User: Which surface of the FAD assembly factor SdhE from Hypericibacter does this nanobody cover?

Target: MSDQDRAQRVSRLRYRSWRRGTREMDLLLGPFADRHLPAMGEAELGAYERLLEQSDPDLMIWLTGQAAPPPELDSTLRALLQRAAEVIRQGSAIAAGQRKTNS

Starting nanobody: QVQLAETGGGLVQPGGARTLSCAASESKTPPILMGWYRQAPGKPRELVAEIYSFGGARYGDSLKGRFTISRDNAANTVNLQMNNLAPEDTALYYCNAVLVEDRYFYKYWGQGTQVTVSS

Folding the sequences together gives this model.
Amino acid sequence: MSDQDRAQRVSRLRYRSWRRGTREMDLLLGPFADRHLPAMGEAELGAYERLLEQSDPDLMIWLTGQAAPPPELDSTLRALLQRAAEVIRQGSAIAAGQRKTNS
Amino acid sequence: QVQLAETGGGLVQPGGARTLSCAASESKTPPILMGWYRQAPGKPRELVAEIYSFGGARYGDSLKGRFTISRDNAANTVNLQMNNLAPEDTALYYCNAVLVEDRYFYKYWGQGTQVTVSS
């Protein structure tokens, strides 16, 4: 796949991630896609496409840690779901924190 | 910029209860996730509880069901009800919030409130 074709694929996946149809799902998927899809290889992009085909109720349960993704899902998809859930909790960009560390 | 204000810390007897509260001010959008972490001296910071704006809650493994998190989205406030406190619960408790701003997740921390469990 050419670099241009890959960039178009990533662009489409980022767009789809922000267009799930509810604010909750857009916020769970959109920021992850914007930050992480550009650096993914072919296997992970394929797994992300399969992620977007899962139902919103299932994705919500998995991404918020309410249940683990089932073992029947392929290992690349399961790892991607776990990674996306962690990114939400950690933050995907450096933020100006007001955390008490040395004050 | 978002500021997190914790209240409710202090000294408590073993077996006692406490409610911690945290309000997020100057937030343009409701935080997608709010929660509590704690850090005892010499130990890493650990998850206590977290709750999404749409209702899902998660708890740290070590809490044995003694803690309950709840959230008021209109006030951007999260509460942690702690019951049956023990000396191992002594720690600095930090509020945190995750917001989506300009298409990114941003994580914010409060200054922390001390909970000390001793006879």

Model: It covers a largely hydrophobic helical patch including target Leu27, Leu28, Pro31 and Ile88, with Asp34 and Arg89 at its edges, plus the loop around Ser92. Numbering runs sequentially along each chain, without an antibody scheme. All structures and binding outcomes here are computed rather than measured, and may be mistaken.

User: In the binder's CDR2, Phe54 rests against target Glu24, Leu28, Met60 and Thr64, while Gly56 grazes target Gln66. What happens with Phe54 to Arg and Gly56 to Asp?

Model: Predicted binding is far weaker, and no reliable complex emerges. Losing an aromatic ring on a partly hydrophobic surface could be responsible, as could losing glycine's flexibility.

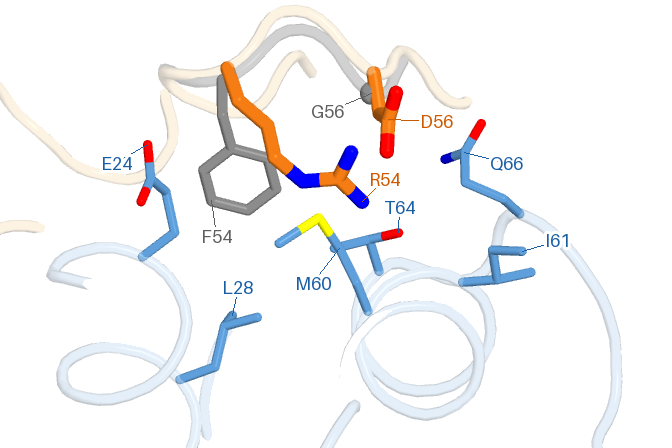
Phe54 to Arg and Gly56 to Asp, overlaid on the earlier complex, with old side chains gray, new ones orange and target residues, including Leu28, Met60 and Gln66, blue. Here and below, any dashes link polar atoms that lie close in one sampled model; a bond that most other predictions lack is treated as absent in the text.

User: What about binder Arg58 to Val with Tyr108 to Arg? The CDR2 arginine contacts target Gly65 and Arg89; the CDR3 tyrosine has no consistent partner.

Model: This candidate ranks far lower than the start. Its placement is uncertain, so contacts cannot explain why. Removing a positive charge beside target Arg89 is apparently not enough in this pairing.

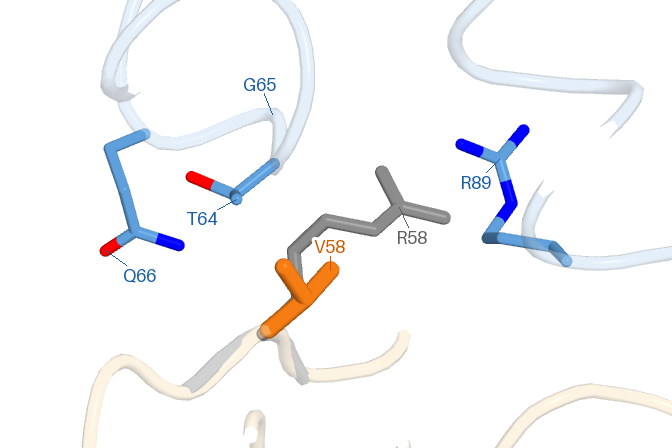
Arg58 to Val, overlaid near target Gly65 and Arg89.

User: In CDR3, Val98 brushes target Ile88 and Arg89. Binder Arg103 lies against target Trp18, near Arg14, and forms a salt bridge with Asp34. How do Val98 to Ala and Arg103 to Lys fare?

Model: They give a much poorer predicted binder, with no dependable placement. Lysine keeps the charge but lacks arginine's flat guanidinium group, which may suit the tryptophan and aspartate together. Alanine might also leave a gap.

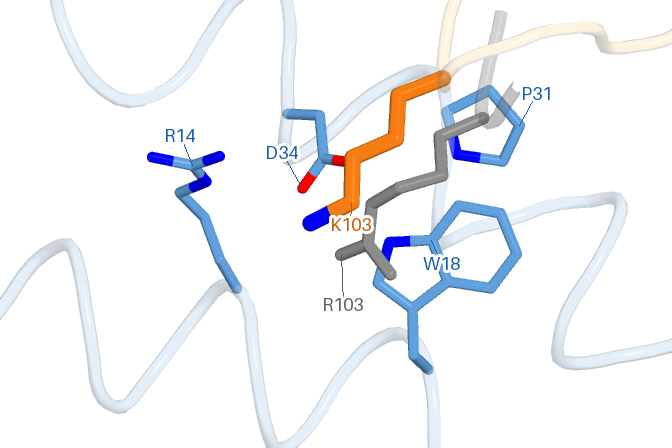
Arg103 to Lys, overlaid near target Arg14, Trp18 and Asp34.

User: And Val98 to Met at that lightly touching position, with Tyr106 to Val? This CDR3 tyrosine lies along target Ala93, Ile94 and Ala95.

Model: The candidate is predicted to bind far more weakly. The binder shifts, neither new residue keeps a target contact, and binder Leu33 and Glu50 lose their hold on target Arg89, salt bridge included. The longer methionine may fit badly, though its effect is not isolated.

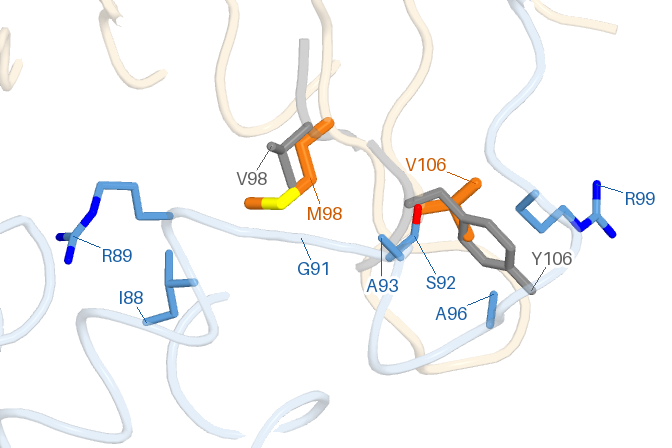
Val98 to Met and Tyr106 to Val, with target Ile88, Arg89 and Ala93.

User: Ile32 in CDR1 touches target Leu27. What follows from Ile32 to Val, plus Arg103 to His at the bridge to target Asp34?

Model: Predicted binding is much weaker. Binder Val32 only skims the target, and His103 hydrogen-bonds to target Asp34 without the salt bridge or the Trp18 contact. The binder shifts and loses CDR2 contacts too, suggesting that the shorter side chains anchor it less well.

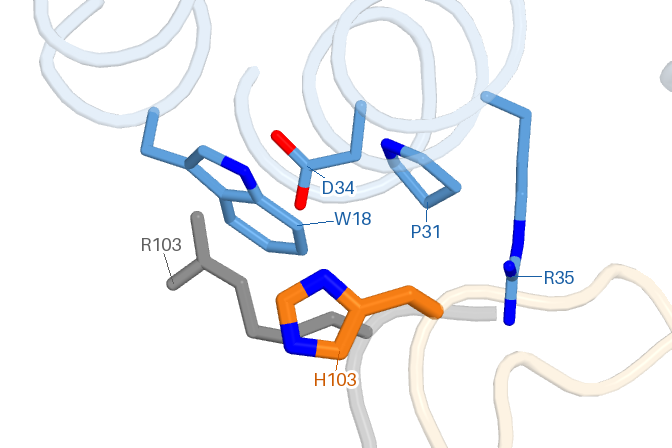
Arg103 to His, with target Trp18, Pro31 and Asp34.

User: Tyr52 in CDR2 sits against target Thr64 and Ile88. Lys107 in CDR3 touches target Gln90 and hydrogen-bonds to the backbone of Arg89. What about Tyr52 to Thr and Lys107 to Arg?

Model: That pair ranks far lower, without a trustworthy bound structure. Threonine probably cannot span the space the ring fills, and arginine may not reproduce lysine's hydrogen bond.

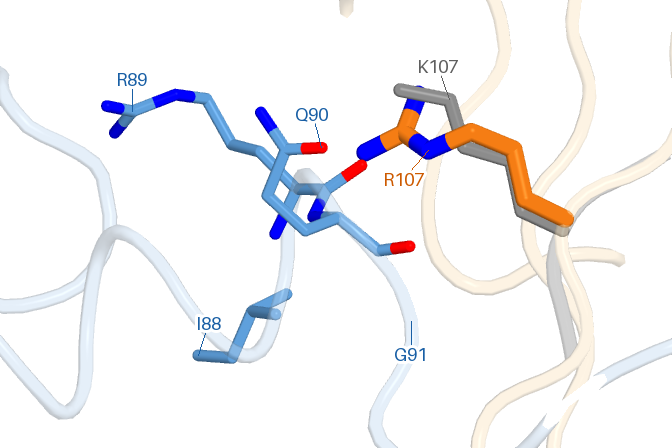
Lys107 to Arg, overlaid near target Arg89 and Gln90.

User: Suppose binder Tyr52 to Asn comes with Phe105 to Val. This CDR3 phenylalanine nestles among target Pro31, Val87, Ile88 and Gly91, and its backbone pairs with those of Ser92 and Ala93.

Model: The result is a far poorer predicted binder with no clear placement. Both replacements exchange rings for smaller groups, which likely leaves the hydrophobic surface around target Ile88 poorly covered.

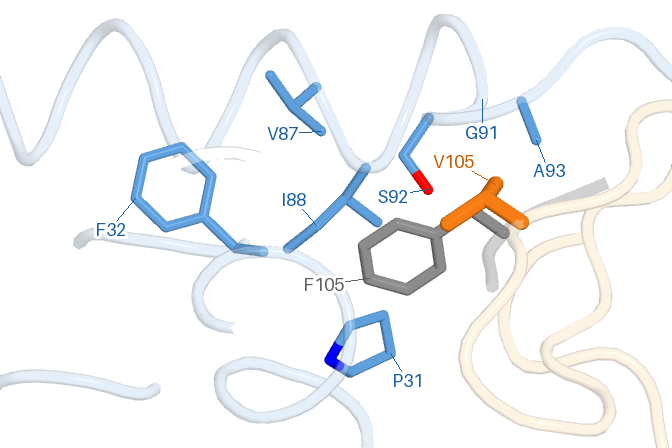
Phe105 to Val, overlaid near target Pro31, Val87 and Ile88.

User: What does Phe105 to Pro do at that same site, alongside Leu33 to Ile in CDR1, where the leucine leans on target Arg89?

Model: Predicted binding is far weaker, and the arrangement is unresolved. Proline removes both the aromatic ring and the backbone NH, so it could disrupt packing and pairing with the target loop. Isoleucine's share is unknown.

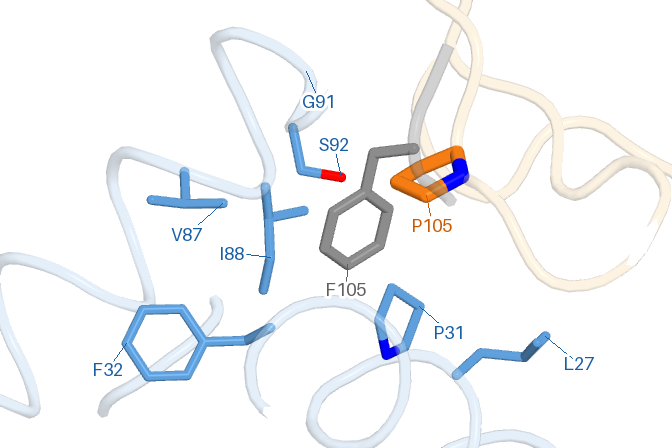
Phe105 to Pro, overlaid near target Pro31, Ile88 and Ser92.

User: How about binder Tyr52 to Arg and Tyr106 to Met, replacing the rings beside target Ile88 and Ile94, respectively?

Model: This candidate is predicted to bind much more weakly and cannot be placed reliably. One possible reason is that the arginine brings charge onto a hydrophobic surface near the already positive target Arg89.

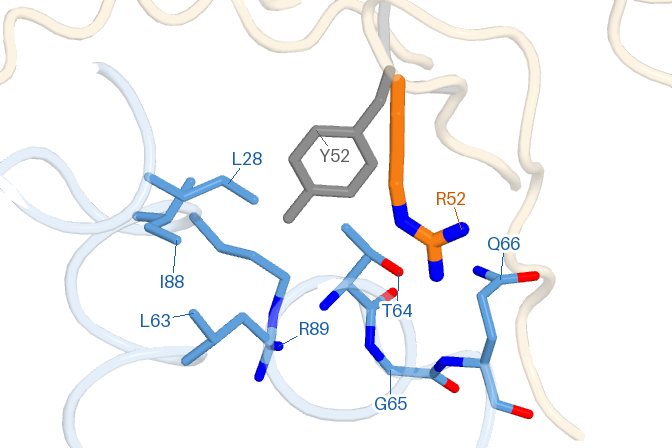
Tyr52 to Arg, overlaid near target Thr64, Ile88 and Arg89.

User: Binder Arg58 sits beside target Arg89, and Tyr104 in CDR3 touches target Ala93. What comes of Arg58 to Lys with Tyr104 to Arg?

Model: It ranks far lower than the start. The nanobody docks differently, with Lys58 making no lasting contact and Arg104 just reaching target Met60. The original arrangement seems to be disfavored, but the contacts do not show which replacement is responsible.

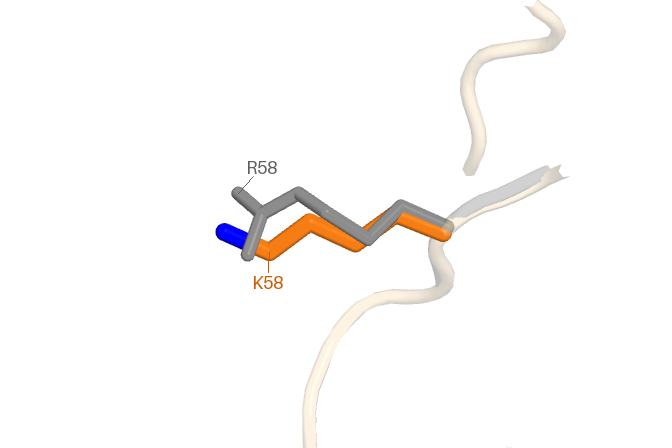
Arg58 to Lys, with the old binder overlaid on the new arrangement and no target residue close enough to draw.

User: What about binder Phe105 to Tyr with Tyr106 to Val? The first ring sits by target Pro31 and Ile88, the second along Ala93 to Ala95.

Model: Predicted binding is stronger, and both replacements carry forward into the best design so far. Binder Tyr105 keeps much of the ring's packing and adds hydrogen bonds to the backbone of target Leu27 and Leu28. Binder Val106 has no persistent contact. The new hydroxyl plausibly helps by satisfying backbone groups within a hydrophobic site, although the replacements are not separated.

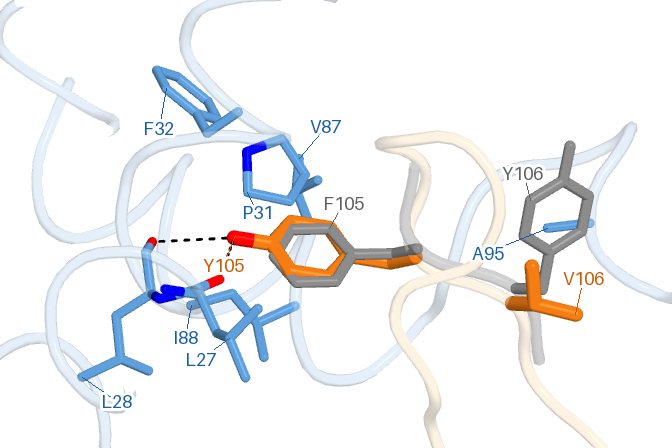
Phe105 to Tyr and Tyr106 to Val, with target Leu27, Leu28, Pro31 and Ile88.

User: In that design, Glu50 in CDR2 rests on target Arg89, and binder Val98 still grazes target Ile88 and Arg89. What do Glu50 to Asp and Val98 to Gln do?

Model: The candidate ranks lower than the best design so far. Binder Asp50 forms a salt bridge with target Arg89, and binder Gln98 hydrogen-bonds to the backbone of target Ile88. However, the binder shifts: its Ala57 loses a backbone bond to target Gln66, and its Tyr105 trades a bond to target Leu27 for one to Phe32. That rearrangement may cost more than the new bonds supply.

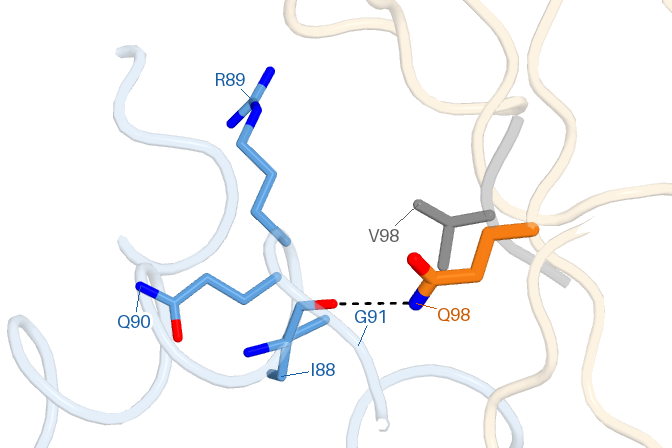
Val98 to Gln, with target Ile88 and Arg89.

User: And binder Ile32 to Trp with Gly56 to Met? The isoleucine meets target Leu27, while the glycine hardly reaches Gln66.

Model: Predicted binding is far weaker. The tryptophan contacts target Glu24, Leu27 and Leu28, and the methionine contacts Met60, Thr64 and Gln66. Yet binder Leu33, Phe54 and Val100 lose their respective contacts with target Arg89, Leu28 and Pro31, so the added bulk may prop the interface apart.

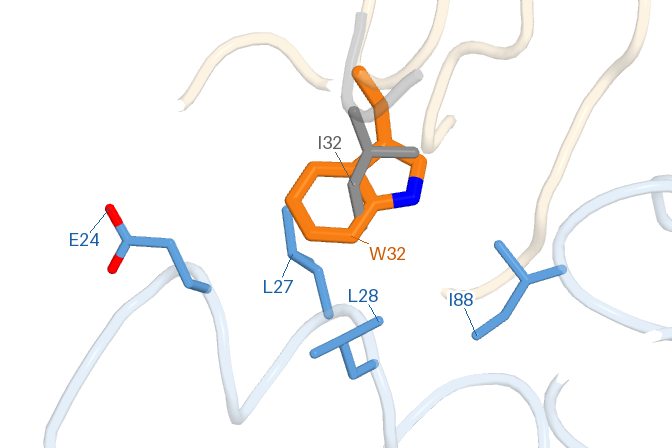
Ile32 to Trp, with target Glu24, Leu27 and Leu28.

User: What if that position takes Ile32 to Phe, together with Tyr52 to Val? The binder's tyrosine now touches target Leu28, Thr64 and Ile88.

Model: This is a much poorer predicted binder. The phenylalanine reaches target Leu27, Leu28 and Ile88, but the valine retains only Thr64, and binder Leu33 and Ala57 lose contacts. A ring at position 32 apparently does not substitute for one at 52.

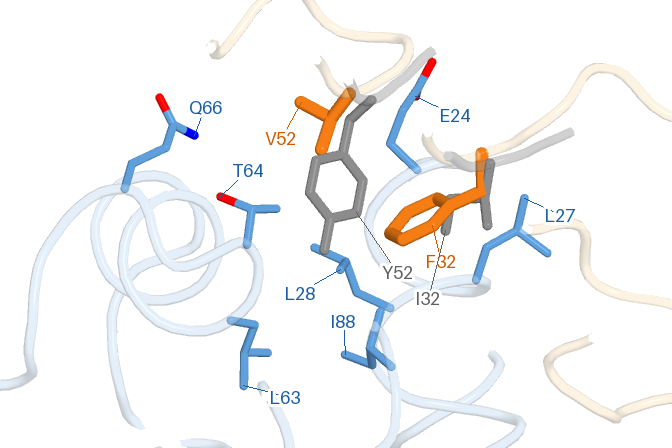
Ile32 to Phe and Tyr52 to Val, with target Leu27, Leu28, Thr64 and Ile88.

User: Binder Tyr52 to Phe and Tyr105 to Phe would keep both rings that touch target Ile88, but remove their hydroxyls. How does that compare?

Model: It ranks far lower, with no convincing complex. Losing the hydrogen bonds from binder Tyr105 to the target backbone is a plausible cause. Still, the start docks with Phe105, so the accompanying Phe52 and Val106 may matter.

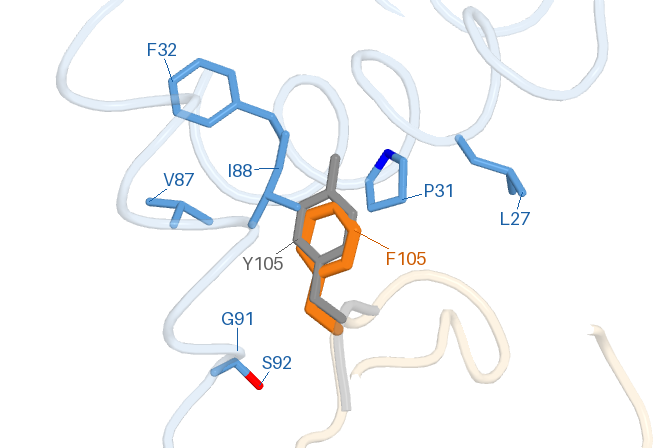
Tyr105 to Phe, overlaid near target Leu27, Pro31 and Ile88.

User: Binder Tyr104 now contacts target Ile94, and binder Tyr108 brushes target Gln98. What about Tyr104 to Pro and Tyr108 to Asn?

Model: The candidate is predicted to bind far more weakly, and its position is uncertain. Proline may distort CDR3 just before Tyr105, and losing either ring could deprive that loop of support.

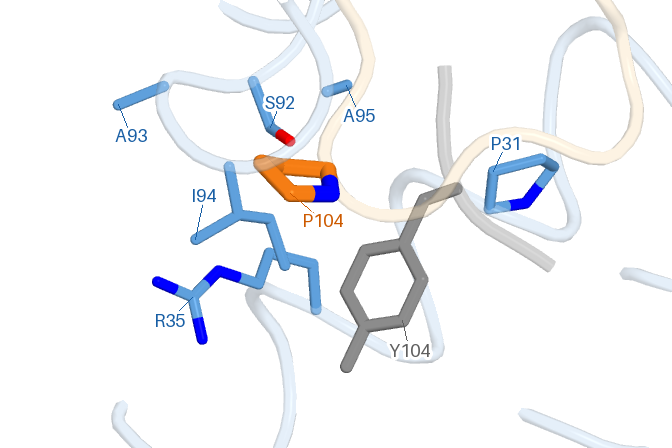
Tyr104 to Pro, overlaid near target Arg35, Ser92 and Ile94.

User: How does binder Tyr52 to Phe fare with Arg58 to Ser? The tyrosine covers target Leu28, Thr64 and Ile88; the arginine touches Gly65 and lies near Arg89.

Model: This candidate is predicted to bind more tightly and becomes the best design so far. The phenylalanine contacts target Thr64, Ile88 and Arg89, while the serine only skims Thr64 and Gln66. Less charge repulsion and a ring against target Arg89 may both help. Neither earns sole credit, since Phe52 and an uncharged residue at 58 each also appear in much poorer candidates.

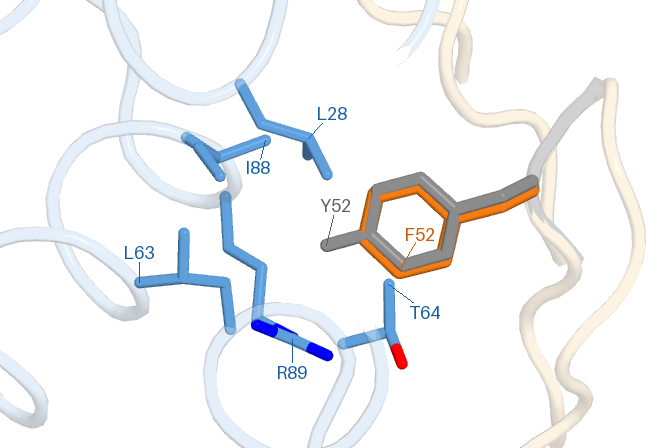
Tyr52 to Phe, with target Thr64, Ile88 and Arg89.

User: Which design ranks highest overall?

Model: The one carrying Tyr52 to Phe, Arg58 to Ser, Phe105 to Tyr and Tyr106 to Val. Its predicted binding is far stronger than the start's, and its interface is modelled with confidence.

Final nanobody: QVQLAETGGGLVQPGGARTLSCAASESKTPPILMGWYRQAPGKPRELVAEIFSFGGASYGDSLKGRFTISRDNAANTVNLQMNNLAPEDTALYYCNAVLVEDRYYVKYWGQGTQVTVSS

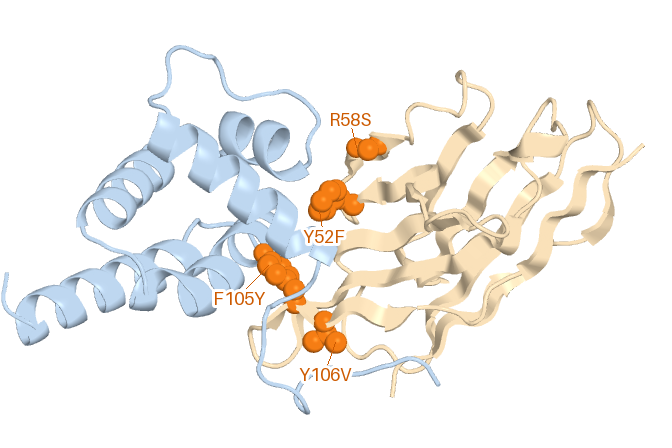
The whole final complex, with the target pale blue, the binder pale orange and side chains that differ from the start as orange spheres.

User: What does this target want from a binder?

Model: The predictions favor aromatic rings over its hydrophobic patch: binder Phe52 against target Thr64 and Ile88, binder Phe54 against target Leu28 and Met60, and binder Tyr105 beside target Pro31, with its hydroxyl reaching the backbone of Leu27 and Leu28. Medium-sized aliphatic side chains at binder positions 32, 33 and 100 complete the packing.

At the rim, the favored design pairs binder Glu50 with target Arg89 and binder Arg103 with target Asp34, while binder Lys107 bonds to the target backbone. A small, neutral serine suits binder position 58 alongside Phe52, and position 106 can do without a ring when Tyr105 is present.

The predictions disfavor small or charged substitutes for the central rings, proline at binder 104 or 105, and extra bulk at 32. Every candidate that replaces binder Val98 also ranks lower. Because the replacements come in pairs, these preferences for individual positions remain inferences.